# Mutating a nanobody against an HTH dtxR-type protein

The target is an HTH dtxR-type domain-containing protein from Thomasclavelia ramosa.

Target sequence: MIQATNRKYLRYIYQLLLEGKKVRQIDLALSLGYARSSVSIAIKQLKKAGYIDLIKNNITLTERGSMLAQESLKSYQQVYRWILALGFTSYEARLYADKLESDFDQKFIEMLLKDKRLNN

Starting nanobody, numbered sequentially along the chain: EVQLVESGGGVVQPGRSLRLSCAASGFDIDTYYMHWVRQAPGKGLEWIGNINYDWEVNYNPSLKSLVTISRDDSTNTLYLQMNSLRAEDTAIYYCARLLKRVIVRGSKDRSYWGKGTLVTVSS

The two are predicted to dock like this:
């Protein structure tokens, strides 16, 4: 799963590291609410793809991984604010933005966010 | 190159309000924790507060009623609004990007600071 779902993994790793936390596979699984086996598979794929590094089971990002994580976070933030502007609660906006950013490809999200009507 | 440039400082009378700006370049502030910190003459650094990527703002409890932190992602600018200024608020005010942990392997720079802007509260 290197597509939209893998952006979510990188975004969560980035957020945990920003908060000052060590990121092991179990920490990531707990944060995402995913099975450890699913996380293990995804982490192997992300390392092979050059997005993360593992040092004694601690996860960090490569330069490419950090760039992608930050792009994902910006997309999430813009969708979140758009959903808030529609009148949803902060809880709903976070939930929906997380799903939208993780479940749709980056091109769709970018086109949505470039619409002037949505950014005014 | 990461740069942070504070502005808006100056001499103000007690009781007045002042808004400080911090223009950021070389990175996007919307994906980090951004901080305001001040240093009064002859004193150590005092943390004022931060704003994170989720728009959550945290304040030093002793300053919470006096300050508001915000940001404008379209101009990549961090703001500090200060109200009801007192003589003890005289300080150099810094904005900073502070990381608690290395994010990218091999990165050595975990903090970037502006040069600061002086606020003097005087009659």

All structures and binding changes here are computational predictions, not measurements.

Design 1. The mutation D54Y leaves computed binding about level with the starting nanobody, which serves as the reference. In the binder's CDR2 loop, Asp54 forms a salt bridge with target Arg94. Tyrosine instead hydrogen-bonds to target Gln15 and rests against Tyr76, so the new contacts may simply offset the lost one. The mutation is not kept.

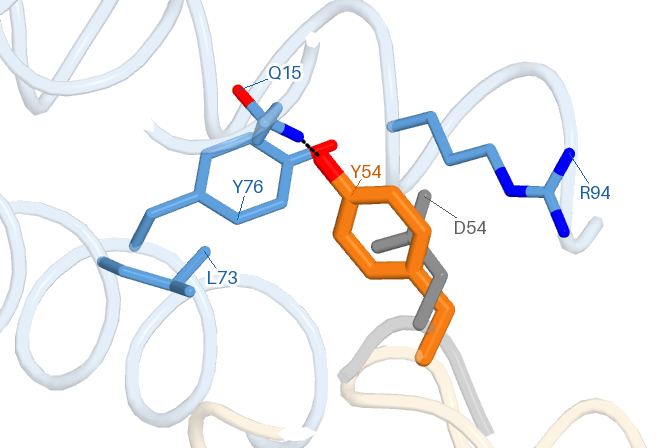
D54Y near target Gln15, Tyr76 and Arg94, with the old side chain in gray, the new one in orange and target residues in blue. Only one of the repeated predictions is pictured each time, with dashes for its possible hydrogen bonds; the discussion ignores those that don't recur across predictions.

Design 2. Y53H is expected to hurt binding severely. Tyr53, also in CDR2, lies against target Gln15, Leu18 and Leu73, hydrogen-bonds to Glu19, and bonds through its backbone to Gln77. The histidine variant cannot be placed reliably on the target. Its smaller ring probably fails to cover the two leucines while also reaching the glutamate.

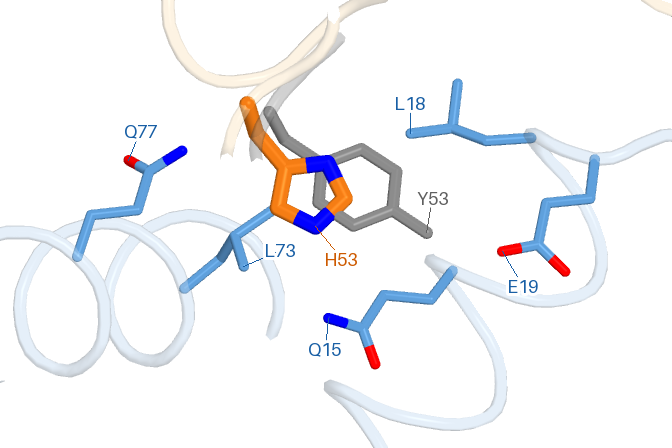
Y53H overlaid on the reference pose, with target Gln15, Leu18, Glu19, Leu73 and Gln77.

Design 3. With D54Q/W55M/R101G, computed binding goes down sharply. In the reference, Asp54 pairs with target Arg94 and Trp55 leans on target Arg81. Arg101, in CDR3, lies along the target loop from Gly20 to Lys22 and hydrogen-bonds to its backbone. All three side chains are replaced at once and no dependable complex emerges, so the loss cannot be assigned to any one of them.

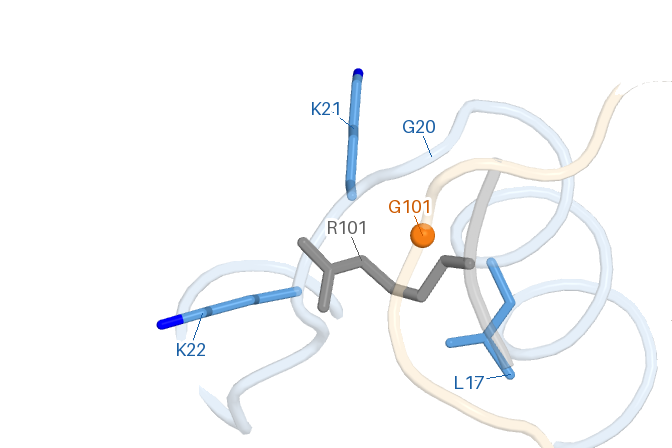
R101G beside target Leu17, Gly20, Lys21 and Lys22.

Design 4. Y53R sends computed binding far down. Arginine could in principle pair with target Glu19, the tyrosine's hydrogen-bond partner, but the prediction settles on no clear binding mode. Together with the histidine result, this suggests that polar groups alone are not enough here, and that the site favors tyrosine's broad ring against target Leu18 and Leu73.

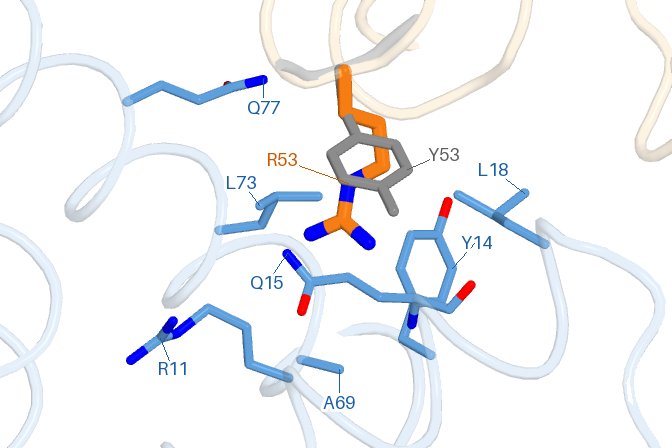
Y53R overlaid on the reference pose, among target residues including Gln15, Leu18, Leu73 and Gln77.

Design 5. T31V is expected to help. Thr31, in CDR1, sits among target Tyr14, Gln70, Leu73 and Lys74 and hydrogen-bonds to Gln70. Valine gives up that bond but keeps the backbone hydrogen bond to Tyr14 and most of the packing. It has nearly the same shape, with a methyl in place of the hydroxyl, which plausibly suits Leu73 and the hydrocarbon stem of Lys74. This design becomes the reference.

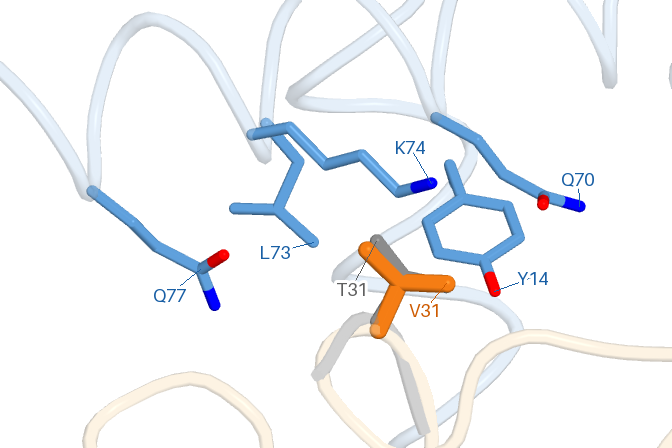
T31V with target Tyr14, Gln70, Leu73, Lys74 and Gln77.

Design 6. Computed binding falls steeply with N58S/K100G/K108R. Of the three original binder residues, only Lys100 has a steady partner, target Gly20, and the variant's position on the target is uncertain. Glycine could remove that contact and loosen CDR3, although the other two mutations may also contribute.

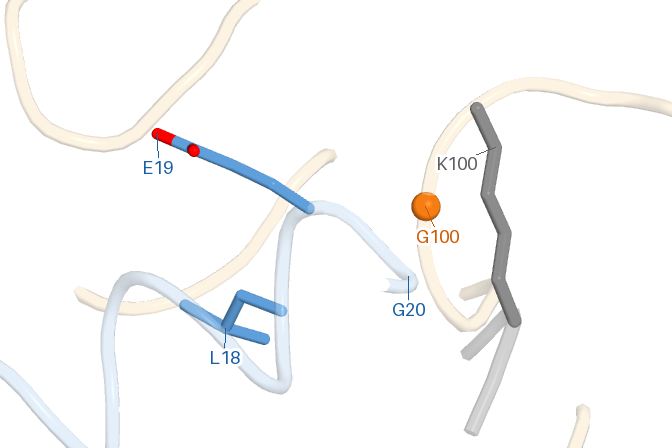
K100G overlaid on the reference pose, near target Leu18, Glu19 and Gly20.

Design 7. E56Q makes no appreciable difference to computed binding. Glu56 of CDR2 has no persistent contact in the reference, and glutamine only grazes target Arg94. The charge appears to matter little in this setting, and the reference keeps its glutamate.

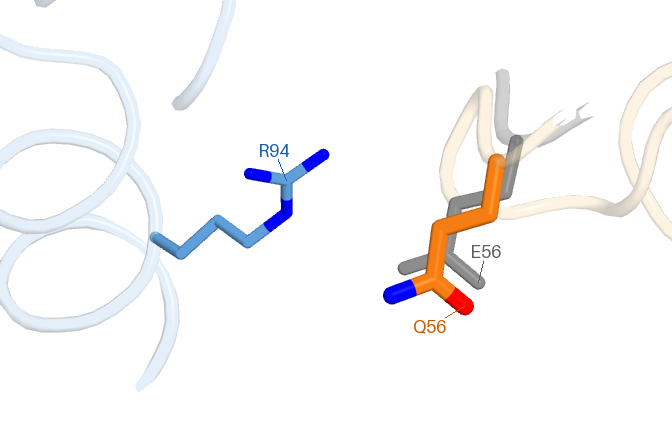
E56Q and target Arg94.

Design 8. Computed binding holds steady with Y32F. Tyr32 of CDR1 makes only glancing contact with target Tyr14, Leu18 and Gln70. Phenylalanine settles against Gln70, while elsewhere a backbone hydrogen bond from binder Asp54 to target Arg94 disappears. The hydroxyl seems dispensable, but removing it brings no gain, so Tyr32 stays.

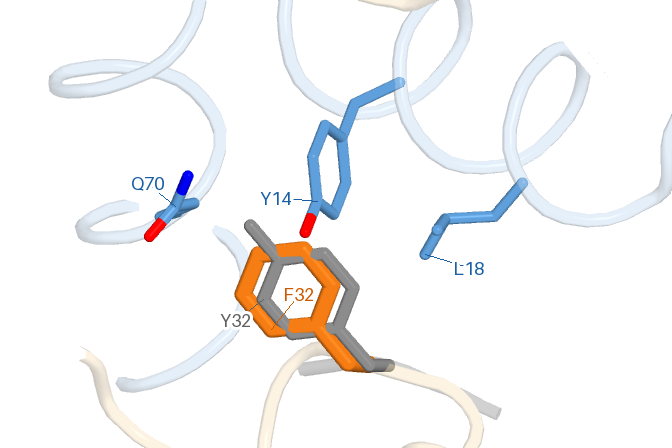
Y32F beside target Tyr14, Leu18 and Gln70.

Design 9. V102S is expected neither to help nor to hurt. Val102 of CDR3 merely brushes target Leu17 and Thr60, and serine brushes Leu17 alone. A side chain so lightly engaged probably contributes little in either form. The reference is unchanged.

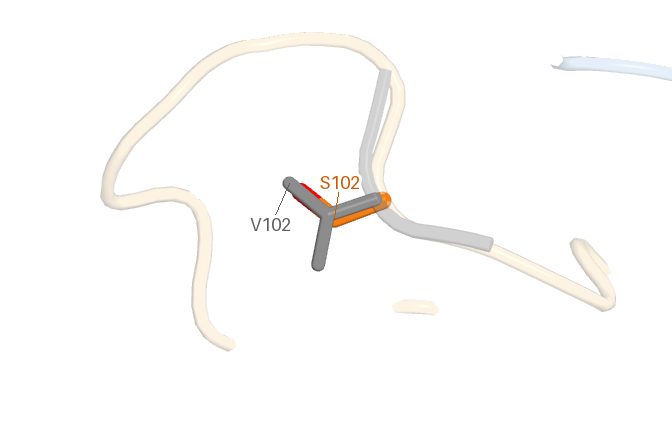
A close view of V102S in the binder.

Design 10. R105P causes a large drop in computed binding. Arg105 of CDR3 rests on target Ile55, and its main chain hydrogen-bonds to that of target Leu61. Proline has no amide hydrogen to donate and restricts the backbone's shape, so it likely disrupts this pairing, though there is no trustworthy structure of the variant complex to confirm it.

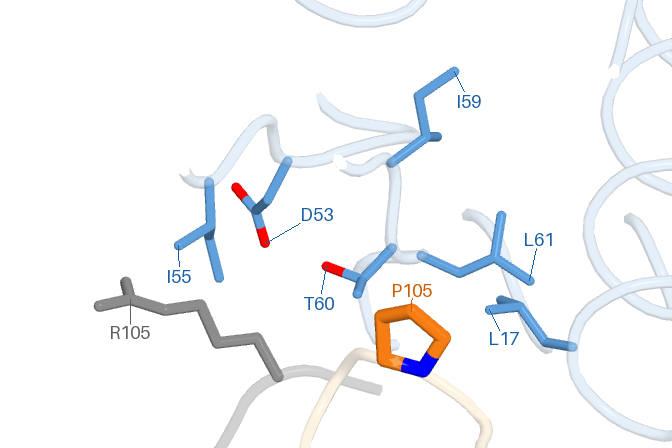
R105P overlaid on the reference pose, with target residues including Asp53, Ile55, Thr60 and Leu61.

Design 11. With D30S, computed binding goes up. Asp30 of CDR1 lies against target Lys74 and makes a backbone hydrogen bond to target Gln77. Serine keeps the bond and loses the packing. No new contact explains the gain, though a smaller, neutral side chain may be easier to accommodate here. The reference now carries D30S/T31V.

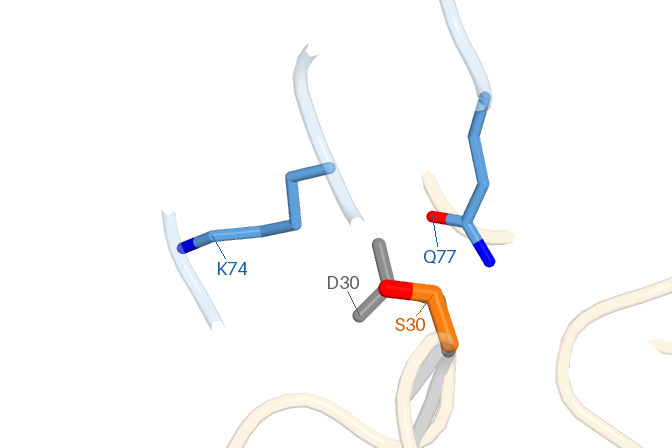
D30S next to target Lys74 and Gln77.

Design 12. V31F/Y32L/Y33K is expected to hurt greatly. In the reference, Val31 fits against target Gln70, Leu73 and Lys74, while binder Tyr32 is peripheral and Tyr33 covers target Leu18. The variant has no well-defined placement. Crowding at position 31 and a charge beside Leu18 are both plausible causes, but this design does not separate the three mutations.

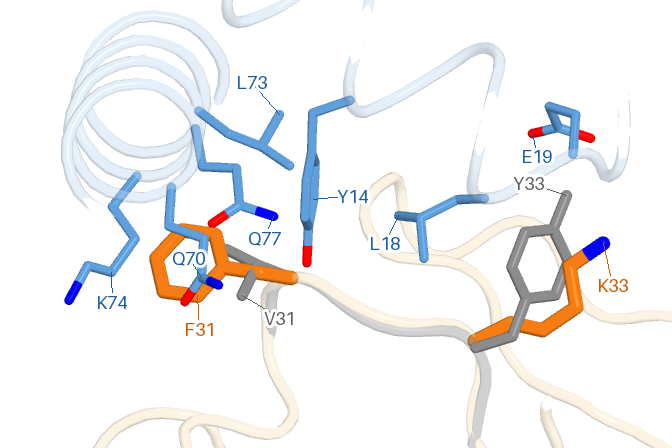
V31F/Y33K overlaid on the reference pose, with target residues including Tyr14, Leu18, Gln70, Leu73 and Lys74.

Design 13. S30F takes computed binding a long way down. The backbone hydrogen bond to target Gln77 survives, and the ring adds contact with target Lys74, so the contacts alone do not account for the loss. Both aspartate and phenylalanine press on Lys74 and both fare worse than serine, which suggests a preference for a small side chain.

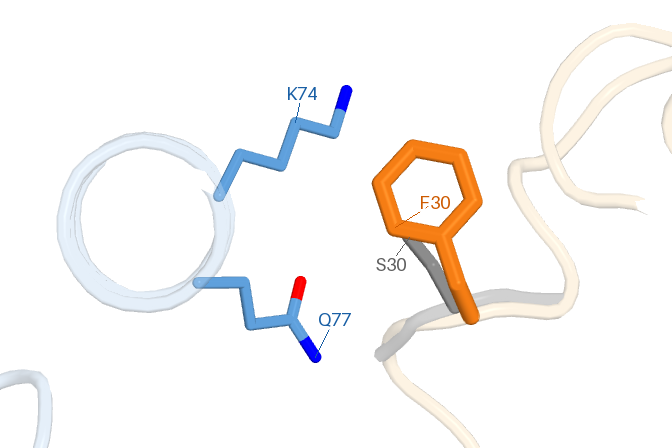
S30F next to target Lys74 and Gln77.

Design 14. Computed binding goes down with Y32R. Arginine lies against target Leu18, replacing the tyrosine's faint contacts with Tyr14, Leu18 and Gln70. Since phenylalanine is tolerated here, the cost may come from losing the aromatic ring or from bringing a charge to a nonpolar patch.

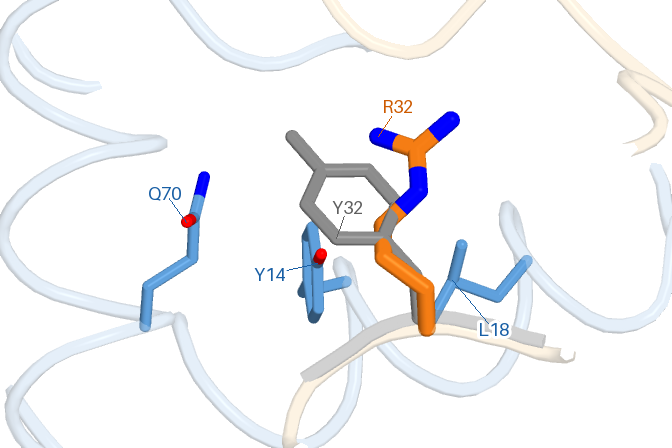
Y32R beside target Tyr14, Leu18 and Gln70.

Design 15. D54L/R105S/D109N is expected to help. Leu54 trades the aspartate's salt bridge and backbone bond with target Arg94 for packing against Tyr76, Tyr80 and Arg94, whose rings and hydrocarbon stem suit a nonpolar side chain. Ser105 loses the arginine's contact with target Ile55 but keeps the main-chain pairing with Leu61, and adds hydrogen bonds to target Asp53, Thr60 and the Leu61 backbone. Binder residue 109 has no lasting contact before or after. Elsewhere, binder Ser30 gains a hydrogen bond to target Lys74, and binder Arg101 loses one to the backbone of target Lys21. The new contacts at 54 and 105 could each contribute, but neither mutation is tested alone. All three pass into the reference.

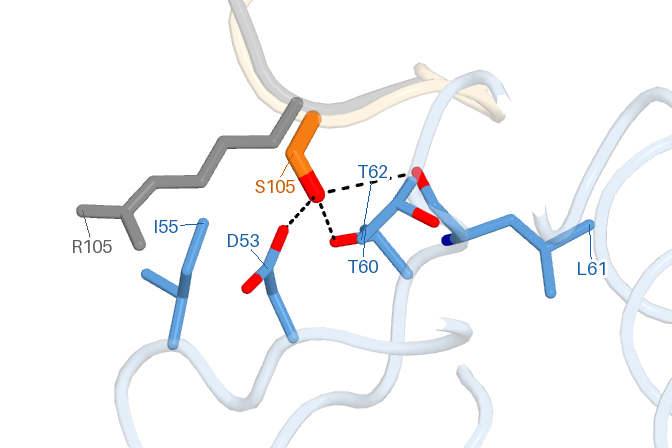
R105S with target Asp53, Ile55, Thr60, Leu61 and Thr62.

Design 16. Y33F leaves computed binding essentially unchanged. Tyr33 of CDR1 touches target Leu18 and Glu19, whereas phenylalanine retains only Leu18. The ring's contact with the leucine therefore seems to matter more than the hydroxyl. The mutation is not kept.

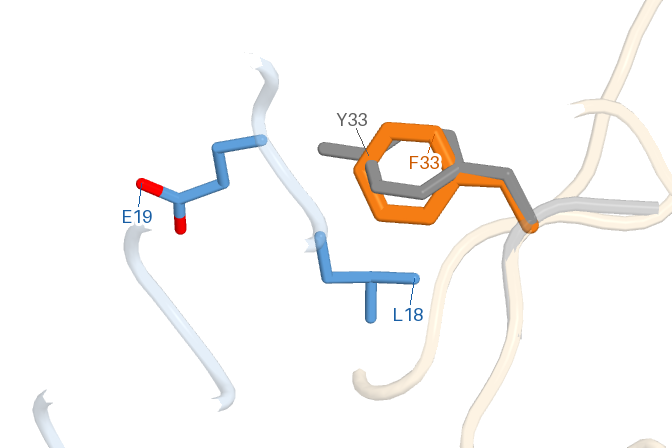
Y33F beside target Leu18 and Glu19.

The best overall is design 15, which carries D30S/T31V/D54L/R105S/D109N and is predicted to bind far better than the starting nanobody.

Final sequence: EVQLVESGGGVVQPGRSLRLSCAASGFDISVYYMHWVRQAPGKGLEWIGNINYLWEVNYNPSLKSLVTISRDDSTNTLYLQMNSLRAEDTAIYYCARLLKRVIVSGSKNRSYWGKGTLVTVSS

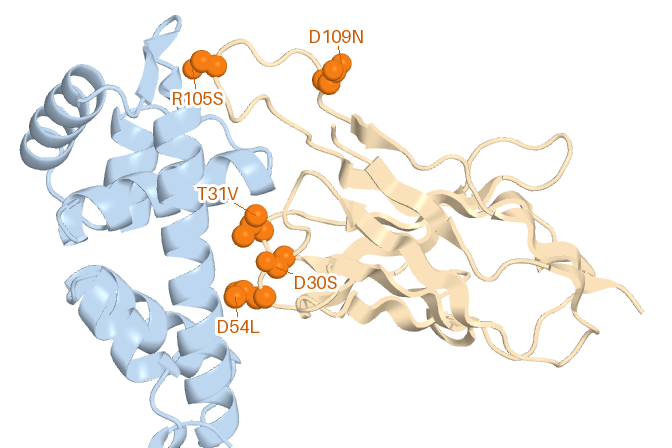
The final complex, with the target in pale blue, the binder in pale orange and the side chains that differ from the start as orange spheres.

Against this target, the predictions favor a binder that covers the helical surface with CDR1 and CDR2 and pairs its CDR3 backbone with target Leu61. In CDR1, they favor a small polar residue at 30, a compact nonpolar one at 31 and aromatic rings at 32 and 33, alongside the salt bridge from Asp28 to target Lys74. In CDR2, they favor tyrosine at 53, spanning target Leu18 and Leu73 and reaching Glu19. Position 54 is more permissive, and in the best design Leu54 and Trp55 together cover target Tyr76, Tyr80 and Arg81 while Glu56 pairs with target Arg94. In CDR3, that design holds Arg101 against the target's Gly20 loop, nonpolar Ile103 against target Tyr14, Leu17 and Leu18, and a small hydrogen-bonding serine at 105 near target Asp53 and Thr60, although their separate contributions are untested.

The predictions disfavor a bulky ring at binder position 30, arginine at 32, histidine or arginine at 53, and proline at 105. Glycine at 100 or 101, phenylalanine at 31, lysine at 33 and methionine at 55 also call for caution, though the evidence against them comes only from combined mutations.